Target, a Fis family transcriptional regulator from Burkholderiaceae (possibly a single domain): MNLQLAGAWLEREHVGFSDIQRFATQCRDGARSAGRESAALVLLGGRAAAFSERYEGVAVSTDVVDEFLADLRKETQVLLDASKSGDDSFLSALNAFATRIAPDLV

Starting design, an 80-residue minibinder: SALDEFFGQIEDPSEREFYREAFEGLLAQAIREGMSPEEAMKWIAKQYPPEIRKALEEFFKSEEGRRAVKALYEYLKARQ

Here is the predicted structure of the unmutated complex.
């Protein structure tokens, strides 16, 4: 599991609300062996899990789900691009992402 | 399909389904980036965990594996 595989999975045409928990689970499990990308997968998985838990058992509009997925795809791509650019860029992108999502994880 | 049978070897149903779905996403991306089927197969295998990567590399050496991937490649390319 790495950011490239996670991003490619998210870009599928028919990703919906039930898929968000699946994404969270696979990121968390895959992070154990993801090397320098492990922290990114933990953060992506945590954000997806928080969203899935918040709306579990609640009628959620497709607009809310689609907006979340668009944001998740964008952040995954930002992290992937930063990972390719070098360690300083990746650390900066990780910290920026963690800062943005920290209120949502708890 | 031979691809479905390959991923069917993964014991955990959730992991099996996720990695099978990711394969299509990776192949679609490879097509958008202009990779040949052979280039795509090499690039895709690198994205998977070591155990799955080794098995994919062997699968891609087989005639059935190559045929299945090329068929999916042409299908996805036609949809772009």
């Amino acid at each position: 599991m790495n950011l490239q595989l996670a991003g490619a999975w998210l870009e599928r045409e028919h990703v919906g609300f039930s898929d968000i928990q699946r994404f969270a689970t696979q990121c968390r499990d895959g992070a154990r062996s993801a090397g320098r990308e492990s922290a990114a997968l933990v953060l992506l998985g945590g954000r997806a899990a928080a969203f899935s838990e918040r709306y579990e058992g609640v009628a959620v509009s497709t607009d809310v789900v689609d907006e979340f997925l668009a944001d998740l795809r964008k952040e995954t791509q930002v992290l992937l691009d930063a990972s390719k650019s070098g360690d300083d860029s990746f650390l900066s992108a990780l910290n920026a992402f963690a800062t943005r999502i920290a209120p949502d994880l708890v | 399909s031979a691809l479905d049978e390959f991923f069917g070897q993964i014991e955990d149903p959730s992991e099996r389904e996720f990695y099978r779905e990711a394969f299509e996403g990776l192949l679609a991306q490879a097509i958008r980036e202009g990779m040949s089927p052979e280039e795509a197969m090499k690039w895709i295998a690198k994205q998977y965990p070591p155990e799955i990567r080794k098995a994919l590399e062997e699968f891609f050496k087989s005639e059935e594996g190559r045929r299945a991937v090329k068929a999916l490649y042409e299908y996805l390319k036609a949809r772009q």

The site comprises target Gln4, Leu5, Ala8, Trp9, Arg22, Phe23, Gln26, Gly30 and Ser33 in helices, and Met1, Asn2 and Arg12 in loops. The starting binder meets it mainly with helix 2, joined by helix 3 and the following loop. All structures here are computed rather than measured, as is each mutation's effect on binding. Each round mutates the parent, meaning the best design so far.

Round 1 is Gln47→Leu, and the predicted verdict is an equivalent binder. In binder helix 3, Gln47 rests against target Gln4 and Leu5. Leucine keeps the Gln4 contact, gives up Leu5 and hydrogen-bonds to target Asn2 through its backbone, so gain and loss may cancel. The parent stays.

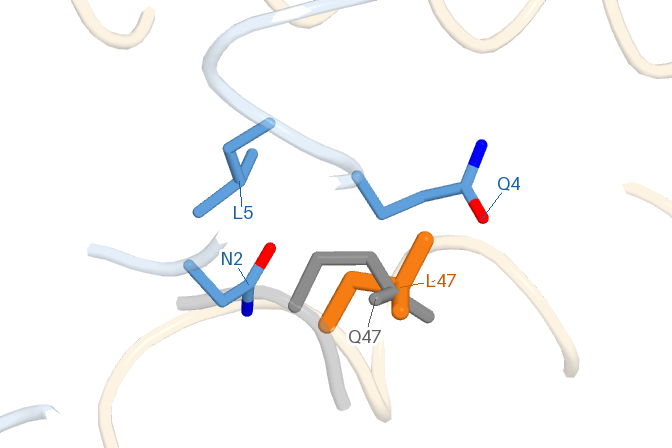
Gln47→Leu, with the old side chain gray, the new one orange, and target Asn2, Gln4 and Leu5 blue. Throughout, dashed lines are the polar contacts of just the one model drawn; some don't hold up in repeat predictions, and the text doesn't count them.

Against the parent, Phe18→Tyr loses heavily on predicted affinity. Phe18, in binder helix 2, nestles among target Met1, Leu5, Trp9, Phe23 and Gln26. Tyrosine loses Phe23 and hydrogen-bonds to the backbone of target Leu5 and Ala6. Those bonds apparently do not repay the cost of fitting a hydroxyl into a largely nonpolar pocket.

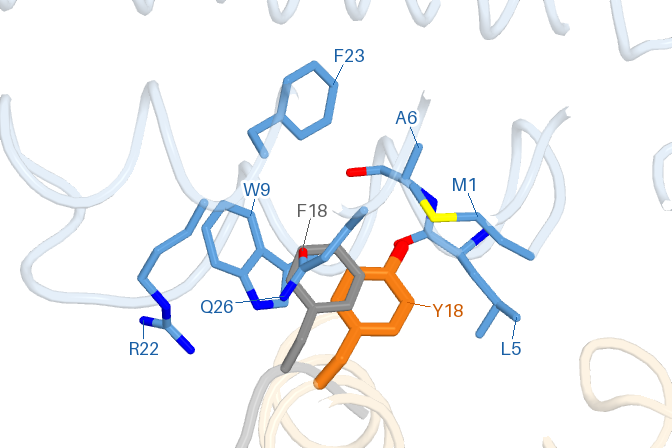
Phe18→Tyr among target Met1, Leu5, Ala6, Trp9, Phe23 and Gln26.

Carrying Leu72→Tyr, the design is expected to bind much like the parent. Neither side chain at this helix 5 position makes lasting contact with the target, which probably explains the indifference. Leucine is retained.

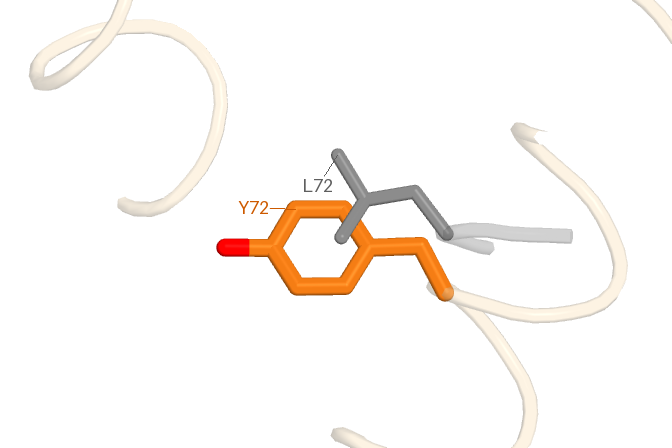
Leu72→Tyr, with no target residue close enough to draw.

For Trp43→His, the computed verdict is an improved binder. Both rings lie against target Gln4 from binder helix 3, and the gains appear elsewhere: binder Gln29 reaches target Ala8 and hydrogen-bonds to target Glu11, which also forms a salt bridge with binder Arg32. The smaller ring may let these neighbors settle closer. This variant becomes the parent.

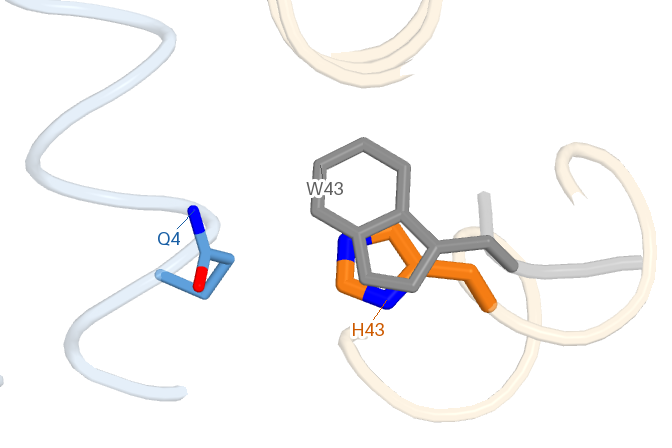
Trp43→His beside target Gln4.

Ala22→Arg falls far behind the new parent on modelled affinity. The methyl of Ala22, in binder helix 2, tucks against target Leu5 and Trp9. With arginine, the binder cannot be placed reliably on the target, presumably because a long, charged side chain has no room in this tight, nonpolar spot.

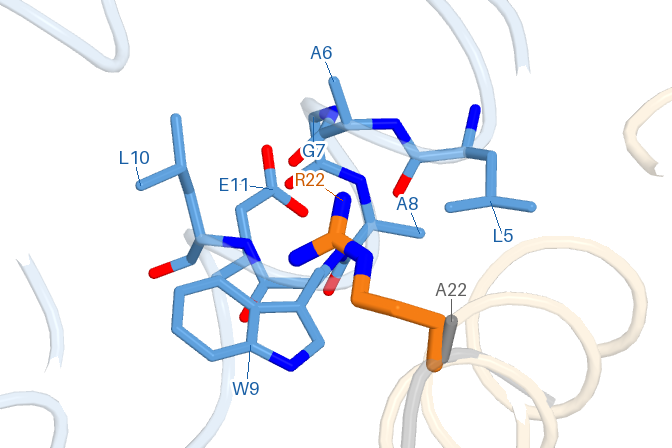
Ala22→Arg laid onto the parent's pose, with target Leu5 through Glu11.

With Tyr48→Trp, the design is predicted to bind more weakly than the parent. Either ring reaches target Leu5 from the loop after binder helix 3. Binder Tyr19 gains a hydrogen bond to the target Met1 backbone, but binder Leu26 leaves target Gln4 and Leu5, and binder Gln29 loses its bond to Gln4. The bulkier ring may nudge helix 2 out of position.

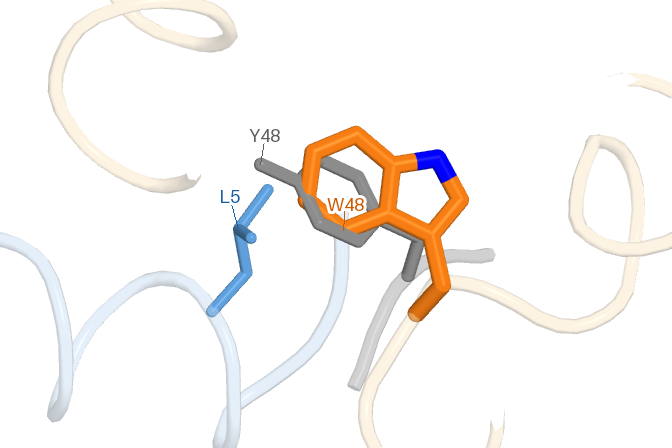
Tyr48→Trp beside target Leu5, with the old binder laid onto the new pose.

Round 7, Glu21→Met, gives a severely impaired binder by prediction. From binder helix 2, Glu21 hydrogen-bonds to target Trp9 and forms salt bridges with target Arg12 and Arg22. Uncharged methionine only leans on Arg12, and binder Tyr19, Ala22 and Leu26 all lose target Leu5. The carboxylate thus seems to hold the neighboring nonpolar contacts in place too.

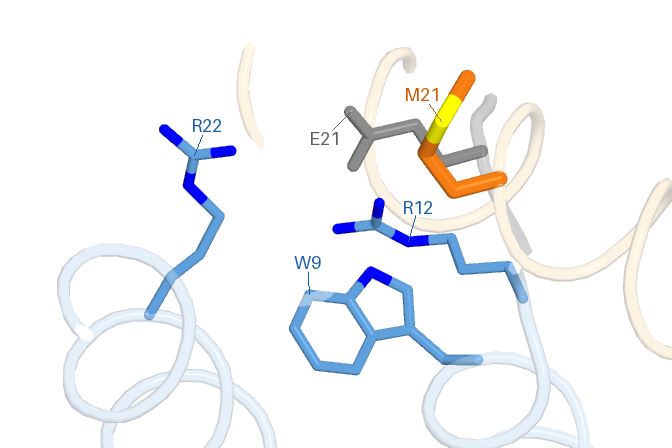
Glu21→Met with target Trp9, Arg12 and Arg22.

Against the parent, Glu21→Pro loses by a wide margin on computed affinity. Like methionine, proline keeps only the contact with target Arg12, and the same contacts with target Leu5 disappear. Proline may also strain the helix, but the missing carboxylate would account for both results.

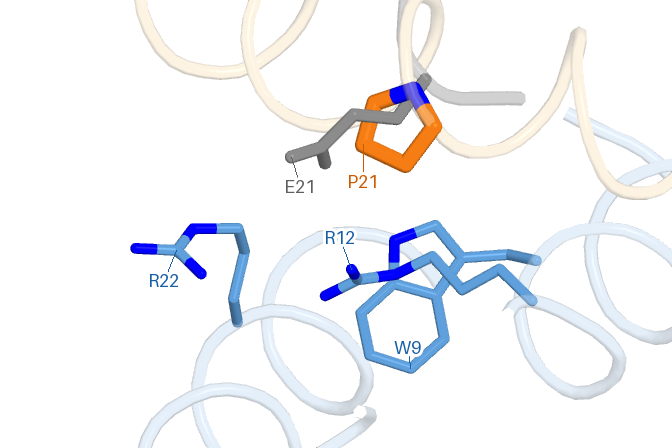
Glu21→Pro with target Trp9, Arg12 and Arg22.

Carrying Pro49→Asn, the design is expected to bind more strongly than the parent. Both residues at this binder loop position only graze target Met1 and Ser33. Binder Tyr19 gains contact with Met1, while binder Gln29 loses its bond to target Glu11. A freer loop might help, though the contacts do not clearly explain the gain. Asn49 joins His43 in the parent.

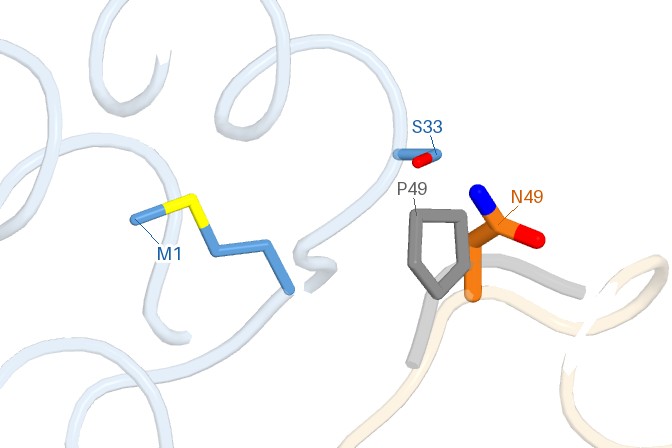
Pro49→Asn near target Met1 and Ser33.

For Gln29→Val, the modelled verdict is a greatly impaired binder. Gln29, in binder helix 2, hydrogen-bonds to target Gln4, whereas valine cannot and sits against target Glu11. Binder Leu26 also loses target Gln4 and Leu5, and binder Tyr19 loses target Met1. New hydrogen bonds elsewhere, to target Gln26 and Asn2, apparently fail to compensate.

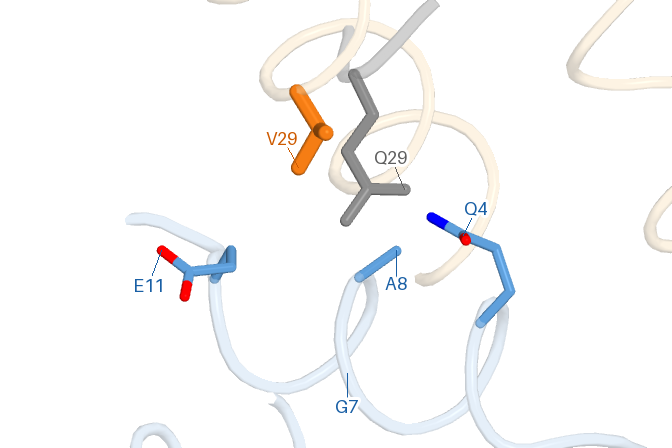
Gln29→Val with target Gln4, Gly7, Ala8 and Glu11.

Gln29→Lys trails far behind the parent on predicted affinity. Lysine is long and polar, yet makes only glancing contact with target Gln4, Gln77 and Leu80. Binder His43 loses target Gln4, and binder Tyr19 loses target Met1. Both replacements of Gln29 give up its hydrogen bond, suggesting that the amide helps secure this end of the interface.

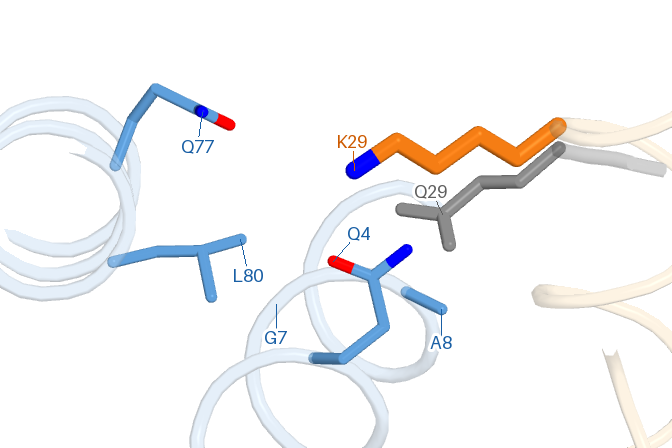
Gln29→Lys with target Gln4, Ala8, Gln77 and Leu80.

With Gly25→Ala, the design is predicted to bind more tightly than the parent. Gly25, in binder helix 2, scarcely reaches target Ala8, whereas alanine fits against both Ala8 and target Arg12. Binder Gln47 gains a backbone-to-backbone hydrogen bond with target Asn2, although binder Ala22 loses target Trp9 and binder Arg79 loses its salt bridge to target Glu13. The methyl plausibly fills a gap and steadies the helix. Ala25 is carried forward.

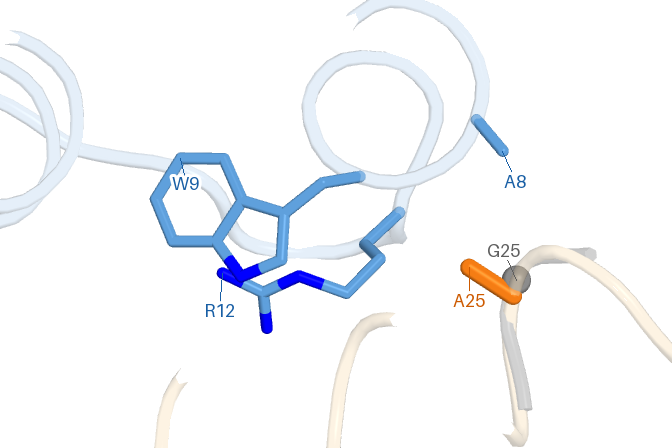
Gly25→Ala with target Ala8, Trp9 and Arg12.

Round 13 is Glu17→Asn, and the computed verdict is a comparable binder. Glu17, in binder helix 2, forms a salt bridge with target Arg22, which asparagine only brushes. The bridge seems dispensable, perhaps because binder Glu21 pairs with the same arginine. The parent keeps Glu17.

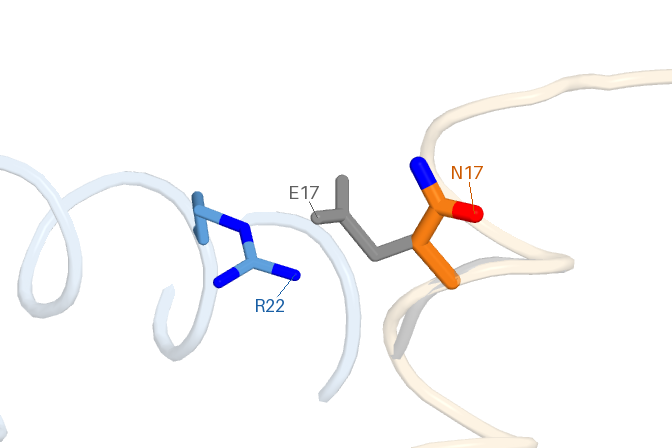
Glu17→Asn beside target Arg22.

Against the parent, Asn49→Ser roughly ties on predicted affinity. Serine, like asparagine, remains at the fringe of target Met1 and Ser33, and binder Phe18 loses target Phe23 at no evident cost. The tie suggests that the earlier gain here came from removing proline. Asn49 stays.

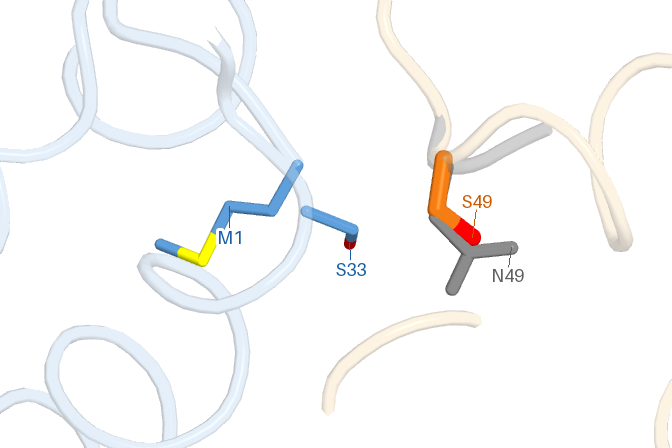
Asn49→Ser near target Met1 and Ser33.

Carrying Phe18→Asn, the design is expected to bind far more weakly than the parent. Without the ring between target Met1, Leu5, Trp9, Phe23 and Gln26, no dependable bound arrangement emerges. Together with the tyrosine result, this points to a pocket that needs nonpolar bulk.

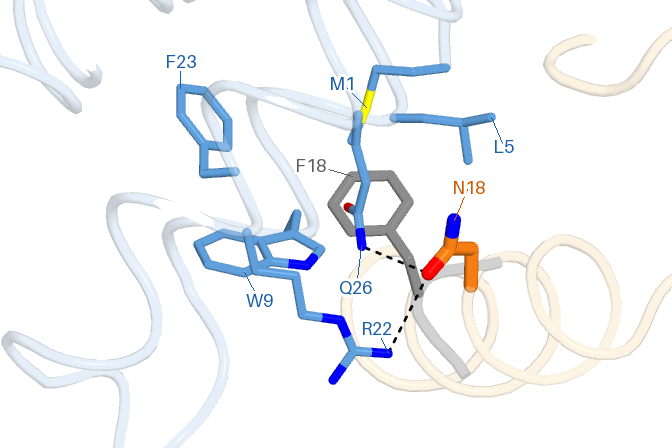
Phe18→Asn with target Met1, Leu5, Trp9, Phe23 and Gln26.

For Glu21→Trp, the predicted verdict is a much poorer binder. Tryptophan lies against target Trp9 and Arg12 but lacks the hydrogen bond to Trp9 and the salt bridge to target Arg22. Binder Gln47 also loses its backbone bond with target Asn2. Bulk appears to be no substitute for the carboxylate, and the parent stands.

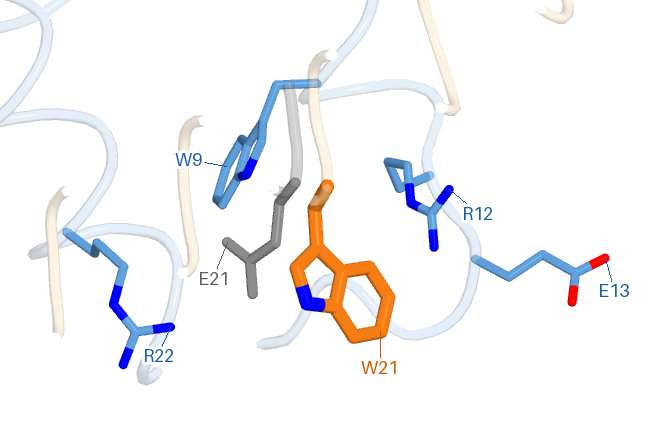
Glu21→Trp with target Trp9, Arg12, Glu13 and Arg22.

The best design is Trp43→His + Pro49→Asn + Gly25→Ala, which has a confidently modelled interface and is predicted to bind far better than the start: SALDEFFGQIEDPSEREFYREAFEALLAQAIREGMSPEEAMKHIAKQYNPEIRKALEEFFKSEEGRRAVKALYEYLKARQ

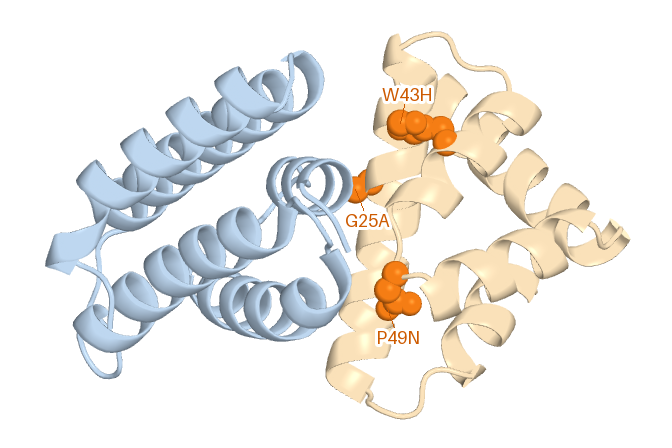
The final complex, with the target pale blue, the binder pale orange and the side chains that differ from the start as orange spheres.

The predictions favor a binder helix that covers target Leu5 and Trp9 with closely fitting nonpolar side chains and adds specific polar anchors. On the binder, that means phenylalanine at 18 for the pocket, alanine at 22 against target Leu5, and alanine at 25 against target Ala8 and Arg12. The favored anchors are glutamate at 21, for target Trp9 and the nearby arginines, and glutamine at 29, for target Gln4. Binder Tyr19, Leu26 and Tyr48 complete the cover over Leu5, which several of the weaker variants disturb.

Around this core, the predictions prefer histidine to tryptophan at binder position 43 and a small polar residue to proline at 49, and they tolerate the mutations tried at 17, 47 and 72. They disfavor polar groups at 18, a long charged residue at 22, a larger ring at 48, and removal of either the carboxylate at 21 or the amide at 29.